# Tuning a minibinder against a GCN5-related N-acetyltransferase

Our target was a GCN5-related N-acetyltransferase from Rhodobacterales.

Target sequence: MQSEAPPIVTLRPSRPADIVAHAKITPSPEIARMYGAGSGDLPSPSPDRSAAWFDWLNSHPFARIIACDDVAVGAVRLHGLNKTDCRARLAIGLFSEADLGHGIGRRAIALTLDHAFTAMALHRVDLRVLAFNTRAIRCYTACGFTHEGTERDAALIDGAFHDDWIMSILSHEHPVAD

Starting binder sequence: SLEEEVKKAEKKARKILEEVKEEIKKGPNVAISVRYGNKVYSFVLYPDGKLVFVMELPKSLLANPDADYEIRPVK

A model of the two together, with the target as the first chain:
Amino acid sequence: MQSEAPPIVTLRPSRPADIVAHAKITPSPEIARMYGAGSGDLPSPSPDRSAAWFDWLNSHPFARIIACDDVAVGAVRLHGLNKTDCRARLAIGLFSEADLGHGIGRRAIALTLDHAFTAMALHRVDLRVLAFNTRAIRCYTACGFTHEGTERDAALIDGAFHDDWIMSILSHEHPVAD
Amino acid sequence: SLEEEVKKAEKKARKILEEVKEEIKKGPNVAISVRYGNKVYSFVLYPDGKLVFVMELPKSLLANPDADYEIRPVK
């Protein structure tokens, strides 16, 4: 049943129970394709993979579980941290197609940028996104990311070449909530 | 196939991990991502020597796109 309030999107550290939540995800070809997987190239679910996913996530300099009404629905991470140049790369993924298009990613990215530009003192956050992933591009644009450049034919997926977009946001371009 | 590519990437990951084994011998679990072809394959190495595949990613998701691999300790 719908709660009496809109879903609340939060970021939290991972916890062991998230392994179980990850293990229950039904693999989605659409989500996998948005991250560059070919058709039919889905790993089989397994408890060992979900535990490895949990450990892999915790290897990042910043990683958080995206929770919607306290239910884990995805993860967001910063990687490629360069403290000298004050920059990092953002990656985000939701577990299920059912959670796409509800503003969850936008809120999770905004919270991540708050942390990146304050607690981590970064100046720049960037990302790569396949040019055909228009949902993700709209989301990043709404968060204030700018198309910086195109890596032409940078991804070969199912025998076809695709462009990879470079998008970035600078610290002064992100509104900081007080 | 994905299975064939993962096996080849795992072989490469094990070779790299052997080169750095003294640094990880007593440490926590280790996450390794290796470039193989135009993709990146991520694994976790456990203390018993088990190397568990996590996912494939586009090569553009490596922190350094010119790097052949990345290794991070699991916190």

All the structures and binding effects here were estimated by computation, and only experiments could confirm them.

## 1. Met55Arg

We began in the binder's third strand with Met55Arg, which was predicted to destabilize the complex severely. Methionine had rested against target Trp56, whereas the arginine variant could not be placed reliably. A charge was probably a poor substitute for a nonpolar chain beside that ring, so methionine stayed.

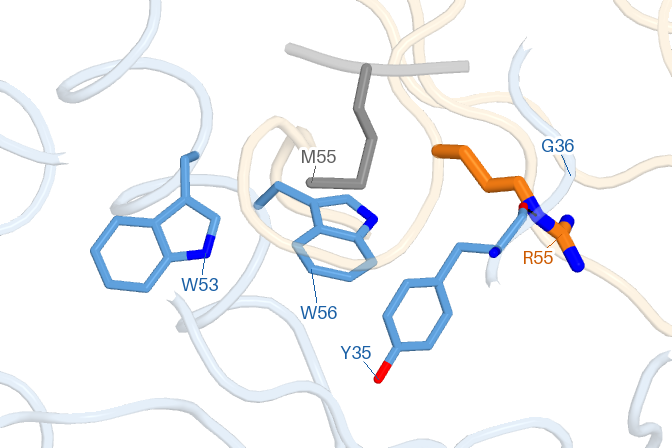
Met55Arg is shown with the old side chain in gray, the new one in orange, and target Tyr35, Gly36, Trp53 and Trp56 in blue. Dashes in these pictures mark polar contacts in a single prediction; only those that persist from model to model count as bonds in the text.

## 2. Lys50His and Lys59Phe

With Lys50His in the third strand and Lys59Phe in the following loop, predicted binding was essentially unchanged. Binder Lys50 had formed a salt bridge with target Asp48, and Lys59 had grazed target Ala154. Neither replacement held a lasting contact, suggesting that the bridge was dispensable here. We kept the starting design.

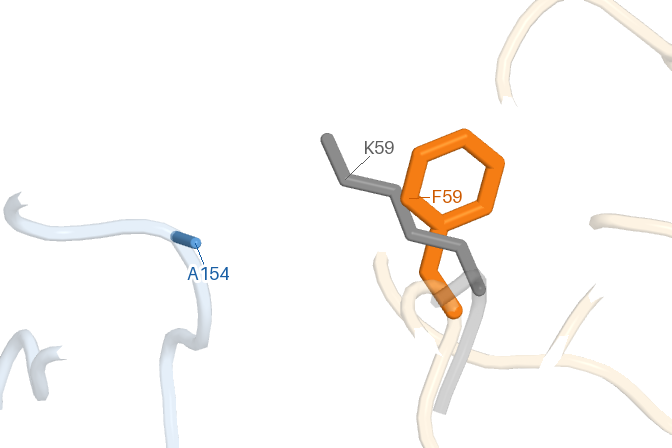
Lys59Phe is shown with target Ala154.

## 3. Leu2Met and Lys75Arg

Next came Leu2Met in the first helix and Lys75Arg at the binder's tail, together predicted to diminish binding sharply. Leucine had nestled against target Asp41, Leu42 and Pro43, while lysine had hydrogen-bonded to the backbone of target His60. Both mutations were conservative, yet no trustworthy arrangement emerged. We could not separate their effects, and both were dropped.

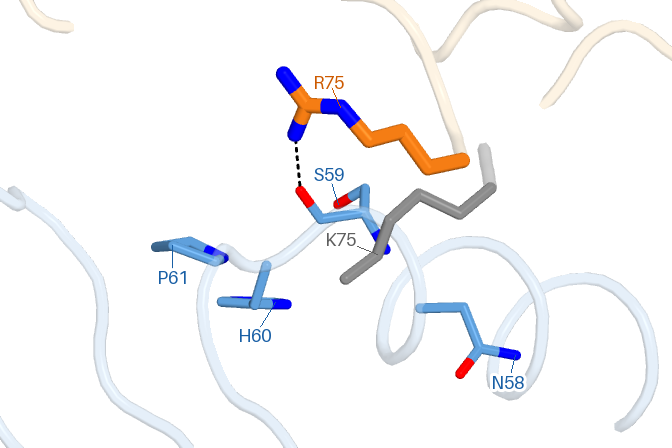
Lys75Arg appears with target Asn58, Ser59, His60 and Pro61.

## 4. Tyr46Phe

Tyr46Phe, in the second strand, was predicted to be very harmful. Tyrosine had both leaned on target Asp55 and hydrogen-bonded to it, and with phenylalanine the binder's placement became uncertain. Since only a hydroxyl was removed, that hydrogen bond probably mattered a great deal. Tyrosine was retained.

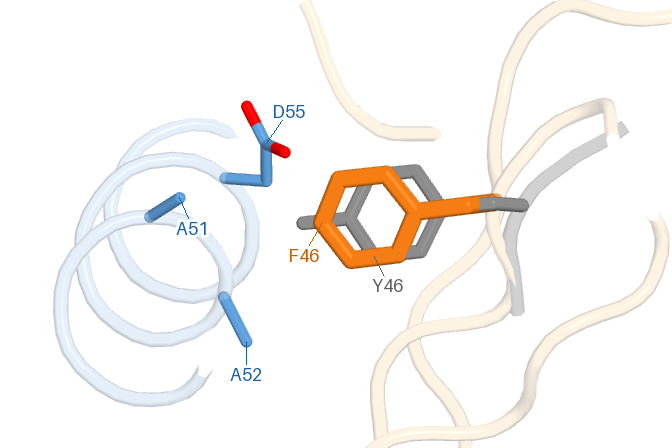
Tyr46Phe is overlaid on the earlier design's pose, with target Ala51, Ala52 and Asp55.

## 5. Asn29Lys and Ser42Glu

This step paired Asn29Lys in a loop with Ser42Glu in the second strand, and predicted binding was improved. Asparagine had only brushed target Asp55, but lysine lay against it and formed a salt bridge. Serine had scarcely reached target Trp56, but glutamate packed against it and made a hydrogen bond. Elsewhere, binder Leu61 settled against target His79, and binder Arg72 let go of target His60.

Longer side chains with complementary polar ends plausibly explained the gain, although neither mutation could take the credit alone. This became the best design so far.

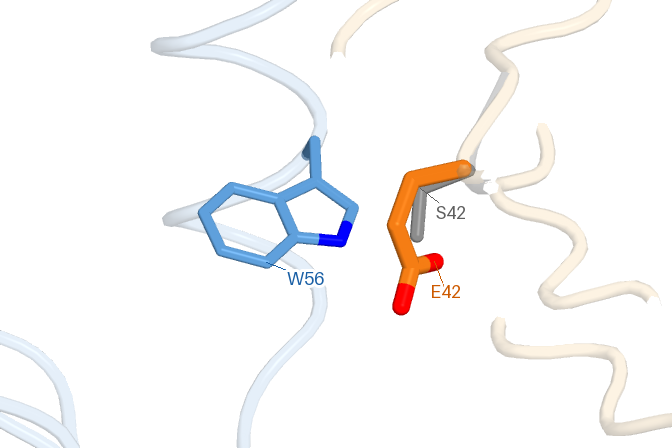
Ser42Glu is shown beside target Trp56.

## 6. Lys39Ala and Ala63Ser

Lys39Ala in the second strand, combined with Ala63Ser in a loop, was predicted to be harmless but no real help. The lysine's hydrogen bond to the backbone of target Gly36 disappeared. Where alanine had skimmed target Gly80 and Arg89, serine hydrogen-bonded to target His79 and the Gly80 backbone. Gain and loss may have cancelled, and neither mutation was kept.

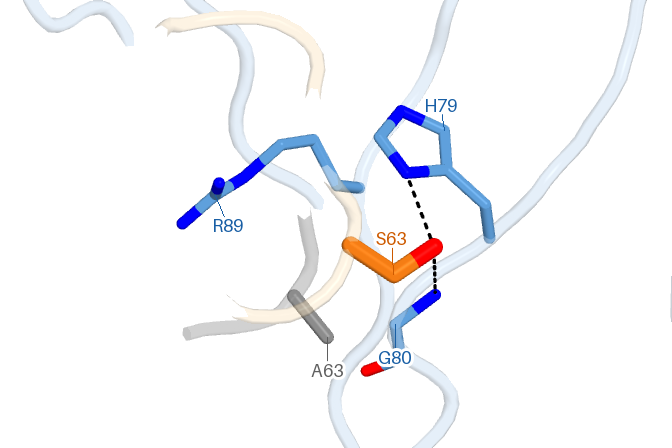
Ala63Ser appears with target His79, Gly80 and Arg89.

## 7. Lys50Ile and Phe53Trp

Back in the third strand, Lys50Ile and Phe53Trp were predicted to destabilize the complex greatly. Lysine had paired with target Asp48 and phenylalanine had sat against target Pro43, but the variant had no dependable placement. Losing the salt bridge had been tolerated in step 2, so the bulkier tryptophan was a suspect, though isoleucine could also have been responsible. Both were discarded.

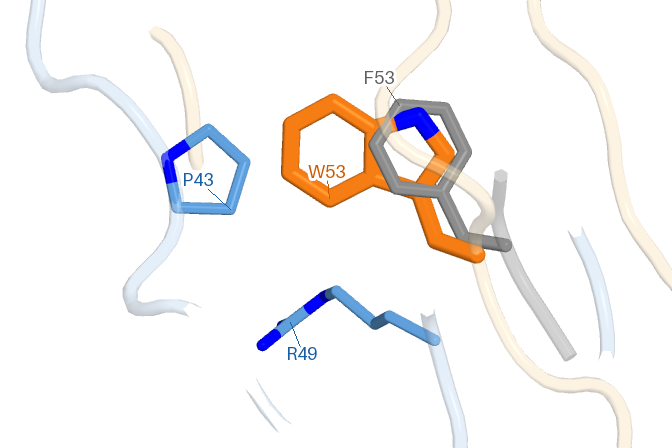
Phe53Trp is shown with target Pro43 and Arg49.

## 8. Val44Glu and Arg72Ile

With Val44Glu in the second strand and Arg72Ile in the fourth, predicted binding was drastically reduced. Valine had fitted against Ala52, Asp55 and Trp56 on a target helix, and arginine had packed against and hydrogen-bonded to target Ser59. The variant's geometry was too uncertain to read. An acid beside target Asp55 was plausibly repelled, but losing arginine may also have hurt, and we kept neither mutation.

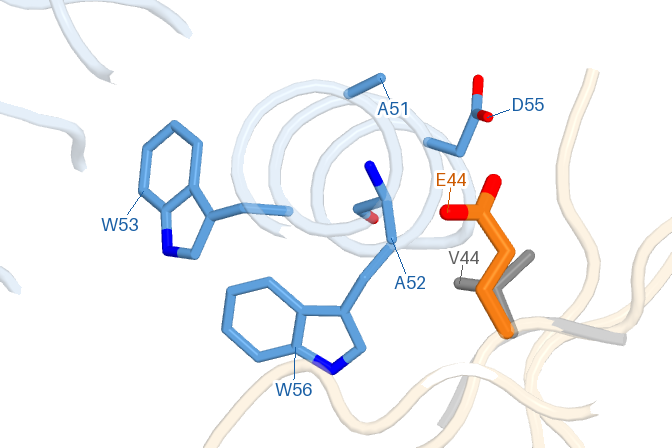
Val44Glu is overlaid on the earlier design's pose, with target Ala51, Ala52, Trp53, Asp55 and Trp56.

## 9. Leu61Ser

Leu61Ser, in the loop after the third strand, was predicted to boost binding. Leucine had packed against target His79 and made a backbone hydrogen bond to it, whereas serine hardly met it. Binder Leu62 also lost its backbone hydrogen bond to target Arg89, while binder Lys59 came to rest on target Ala154. These contacts did not readily explain the gain, though a smaller residue may have let the loop settle differently. Serine joined the best design so far.

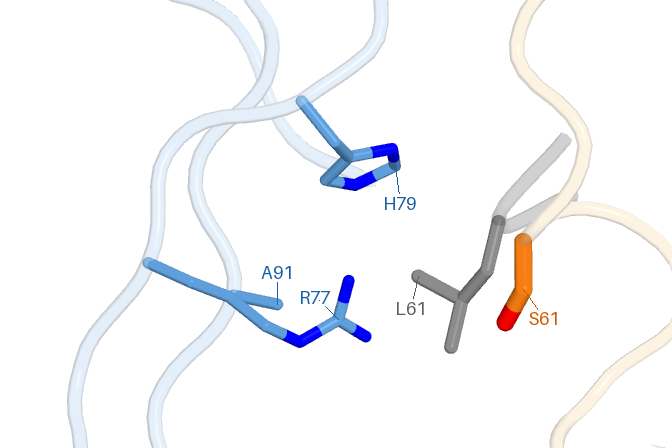
Leu61Ser appears with target Arg77, His79 and Ala91.

## 10. Arg72Glu

In the fourth strand, Arg72Glu was predicted to diminish binding. Arginine had lain against target Ser59 and hydrogen-bonded to its side chain and backbone, while glutamate made only glancing contact. Binder Leu62 regained its bond to target Arg89, and binder Lys59 slipped off target Ala154. Glutamate, like isoleucine earlier, lacked arginine's reach and hydrogen-bond donors, a likely reason for the loss. Arginine stayed.

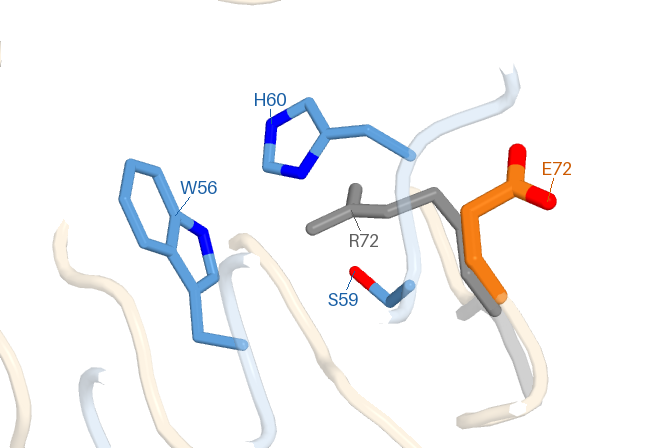
Arg72Glu is shown with target Trp56, Ser59 and His60.

## 11. Leu57Ile

Predicted binding was reduced by Leu57Ile, in the third strand. Leucine had lightly touched target Tyr35, Trp56 and Arg77, and isoleucine brushed only the last. Binder Lys59 lost its packing and hydrogen bond with target Ala154, although binder Leu62 again bonded to target Arg89. Branching nearer the backbone may have shifted the adjoining loop, and we stayed with leucine.

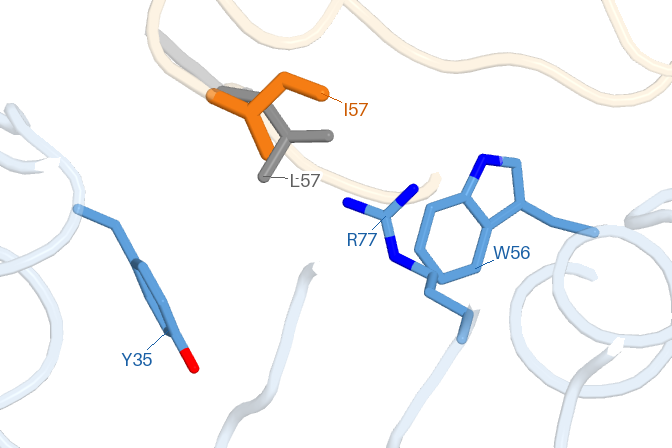
Leu57Ile appears with target Tyr35, Trp56 and Arg77.

## 12. Ala63Tyr

The loop mutation Ala63Tyr left predicted binding about the same. Alanine had made only faint contact, whereas tyrosine lay against target Gly80, Arg87 and Arg89 and hydrogen-bonded to Arg87. As in step 6, extra contacts at this position brought no evident net benefit, so the mutation was not carried forward.

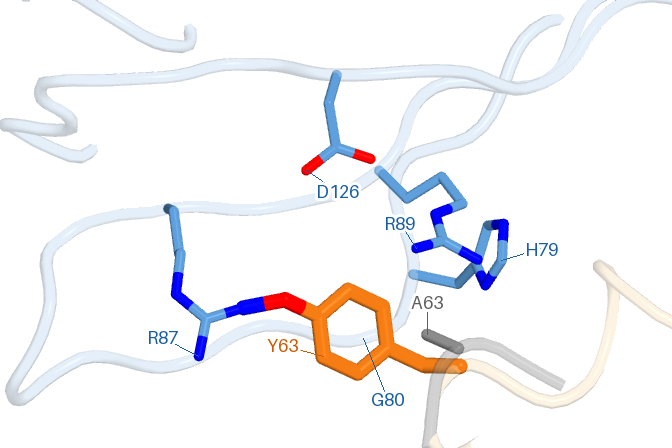
Ala63Tyr is shown with target His79, Gly80, Arg87, Arg89 and Asp126.

## 13. Gly27Tyr

In another binder loop, Gly27Tyr was predicted to stabilize the complex substantially. Neither residue made persistent contact with the target, so the contacts offered no explanation. Replacing a flexible glycine might have steadied the loop carrying binder Lys29, but that remained conjecture. This variant became the best design so far.

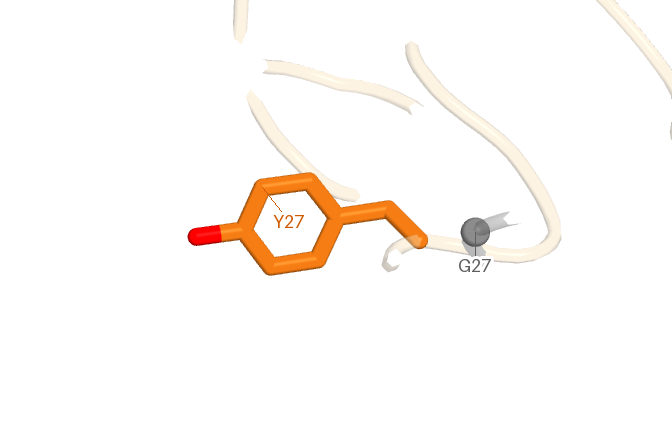
Gly27Tyr is shown with no target residue near enough to draw.

## 14. Lys29Trp

Nearby, Lys29Trp was predicted to be strongly harmful. Tryptophan still rested on target Asp55 but could not reproduce lysine's salt bridge. Binder Lys75 also lost its backbone hydrogen bond with target Asn58, while binder Ser61 gained one to target His79. Together with the earlier neutral asparagine, this suggested that positive charge mattered more here than bulk. Lysine was retained.

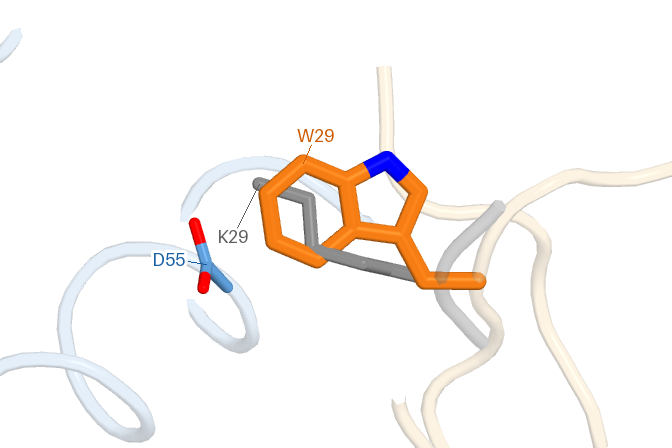
Lys29Trp appears beside target Asp55.

## 15. Glu42Phe

With Glu42Phe in the second strand, predicted binding was reduced. Phenylalanine preserved the packing against target Trp56 but gave up glutamate's hydrogen bond. Binder Arg72 gained packing and a hydrogen bond with target His60, and binder Lys59 lost its bond to the backbone of target Ala154. The position seemed to favor an acceptor able to reach the indole NH, which neither serine nor phenylalanine supplied. Glutamate stayed.

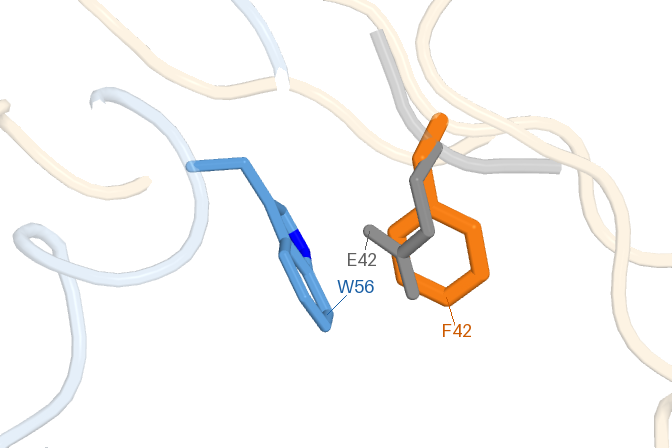
Glu42Phe is shown beside target Trp56.

## What the predictions favored

The best design overall came from step 13 and carried Gly27Tyr, Asn29Lys, Ser42Glu and Leu61Ser. Its predicted binding was greatly improved over the start, and its interface was modelled with confidence.

Final binder sequence: SLEEEVKKAEKKARKILEEVKEEIKKYPKVAISVRYGNKVYEFVLYPDGKLVFVMELPKSSLANPDADYEIRPVK

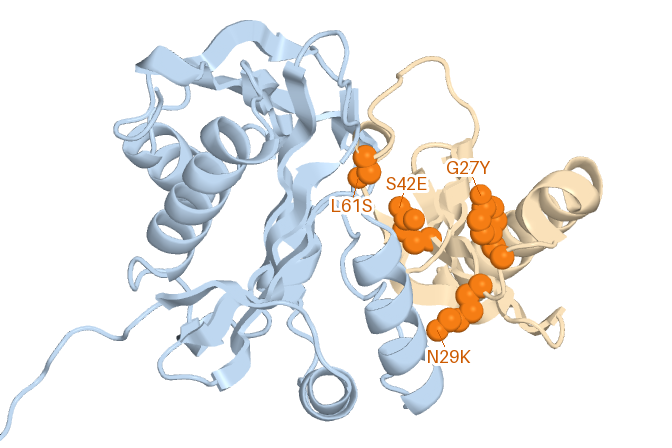
The whole final complex is shown with the target in pale blue, the binder in pale orange, and side chains that differ from the start as orange spheres.

So what did this target want? The predictions favored a binder sheet laid against the target helix bearing Ala52, Asp55 and Trp56, with nonpolar packing from binder Val44, Val52, Val54 and Met55. Around that patch they favored specific polar partners on the binder: a positive charge at 29 and a tyrosine hydroxyl at 46 for target Asp55, a long acceptor at 42 for target Trp56, and arginine at 72 for target Ser59.

For less clear reasons, they also preferred tyrosine at binder position 27, leucine at 57 and a small serine at 61, while added contacts at 63 earned nothing evident. They argued against charge at 55 and, from paired mutations only, against an acid at 44, a larger ring at 53 or changes at 2 and 75. Most consistently, they disfavored trading a polar partner of target Asp55 or Trp56 for aromatic packing alone.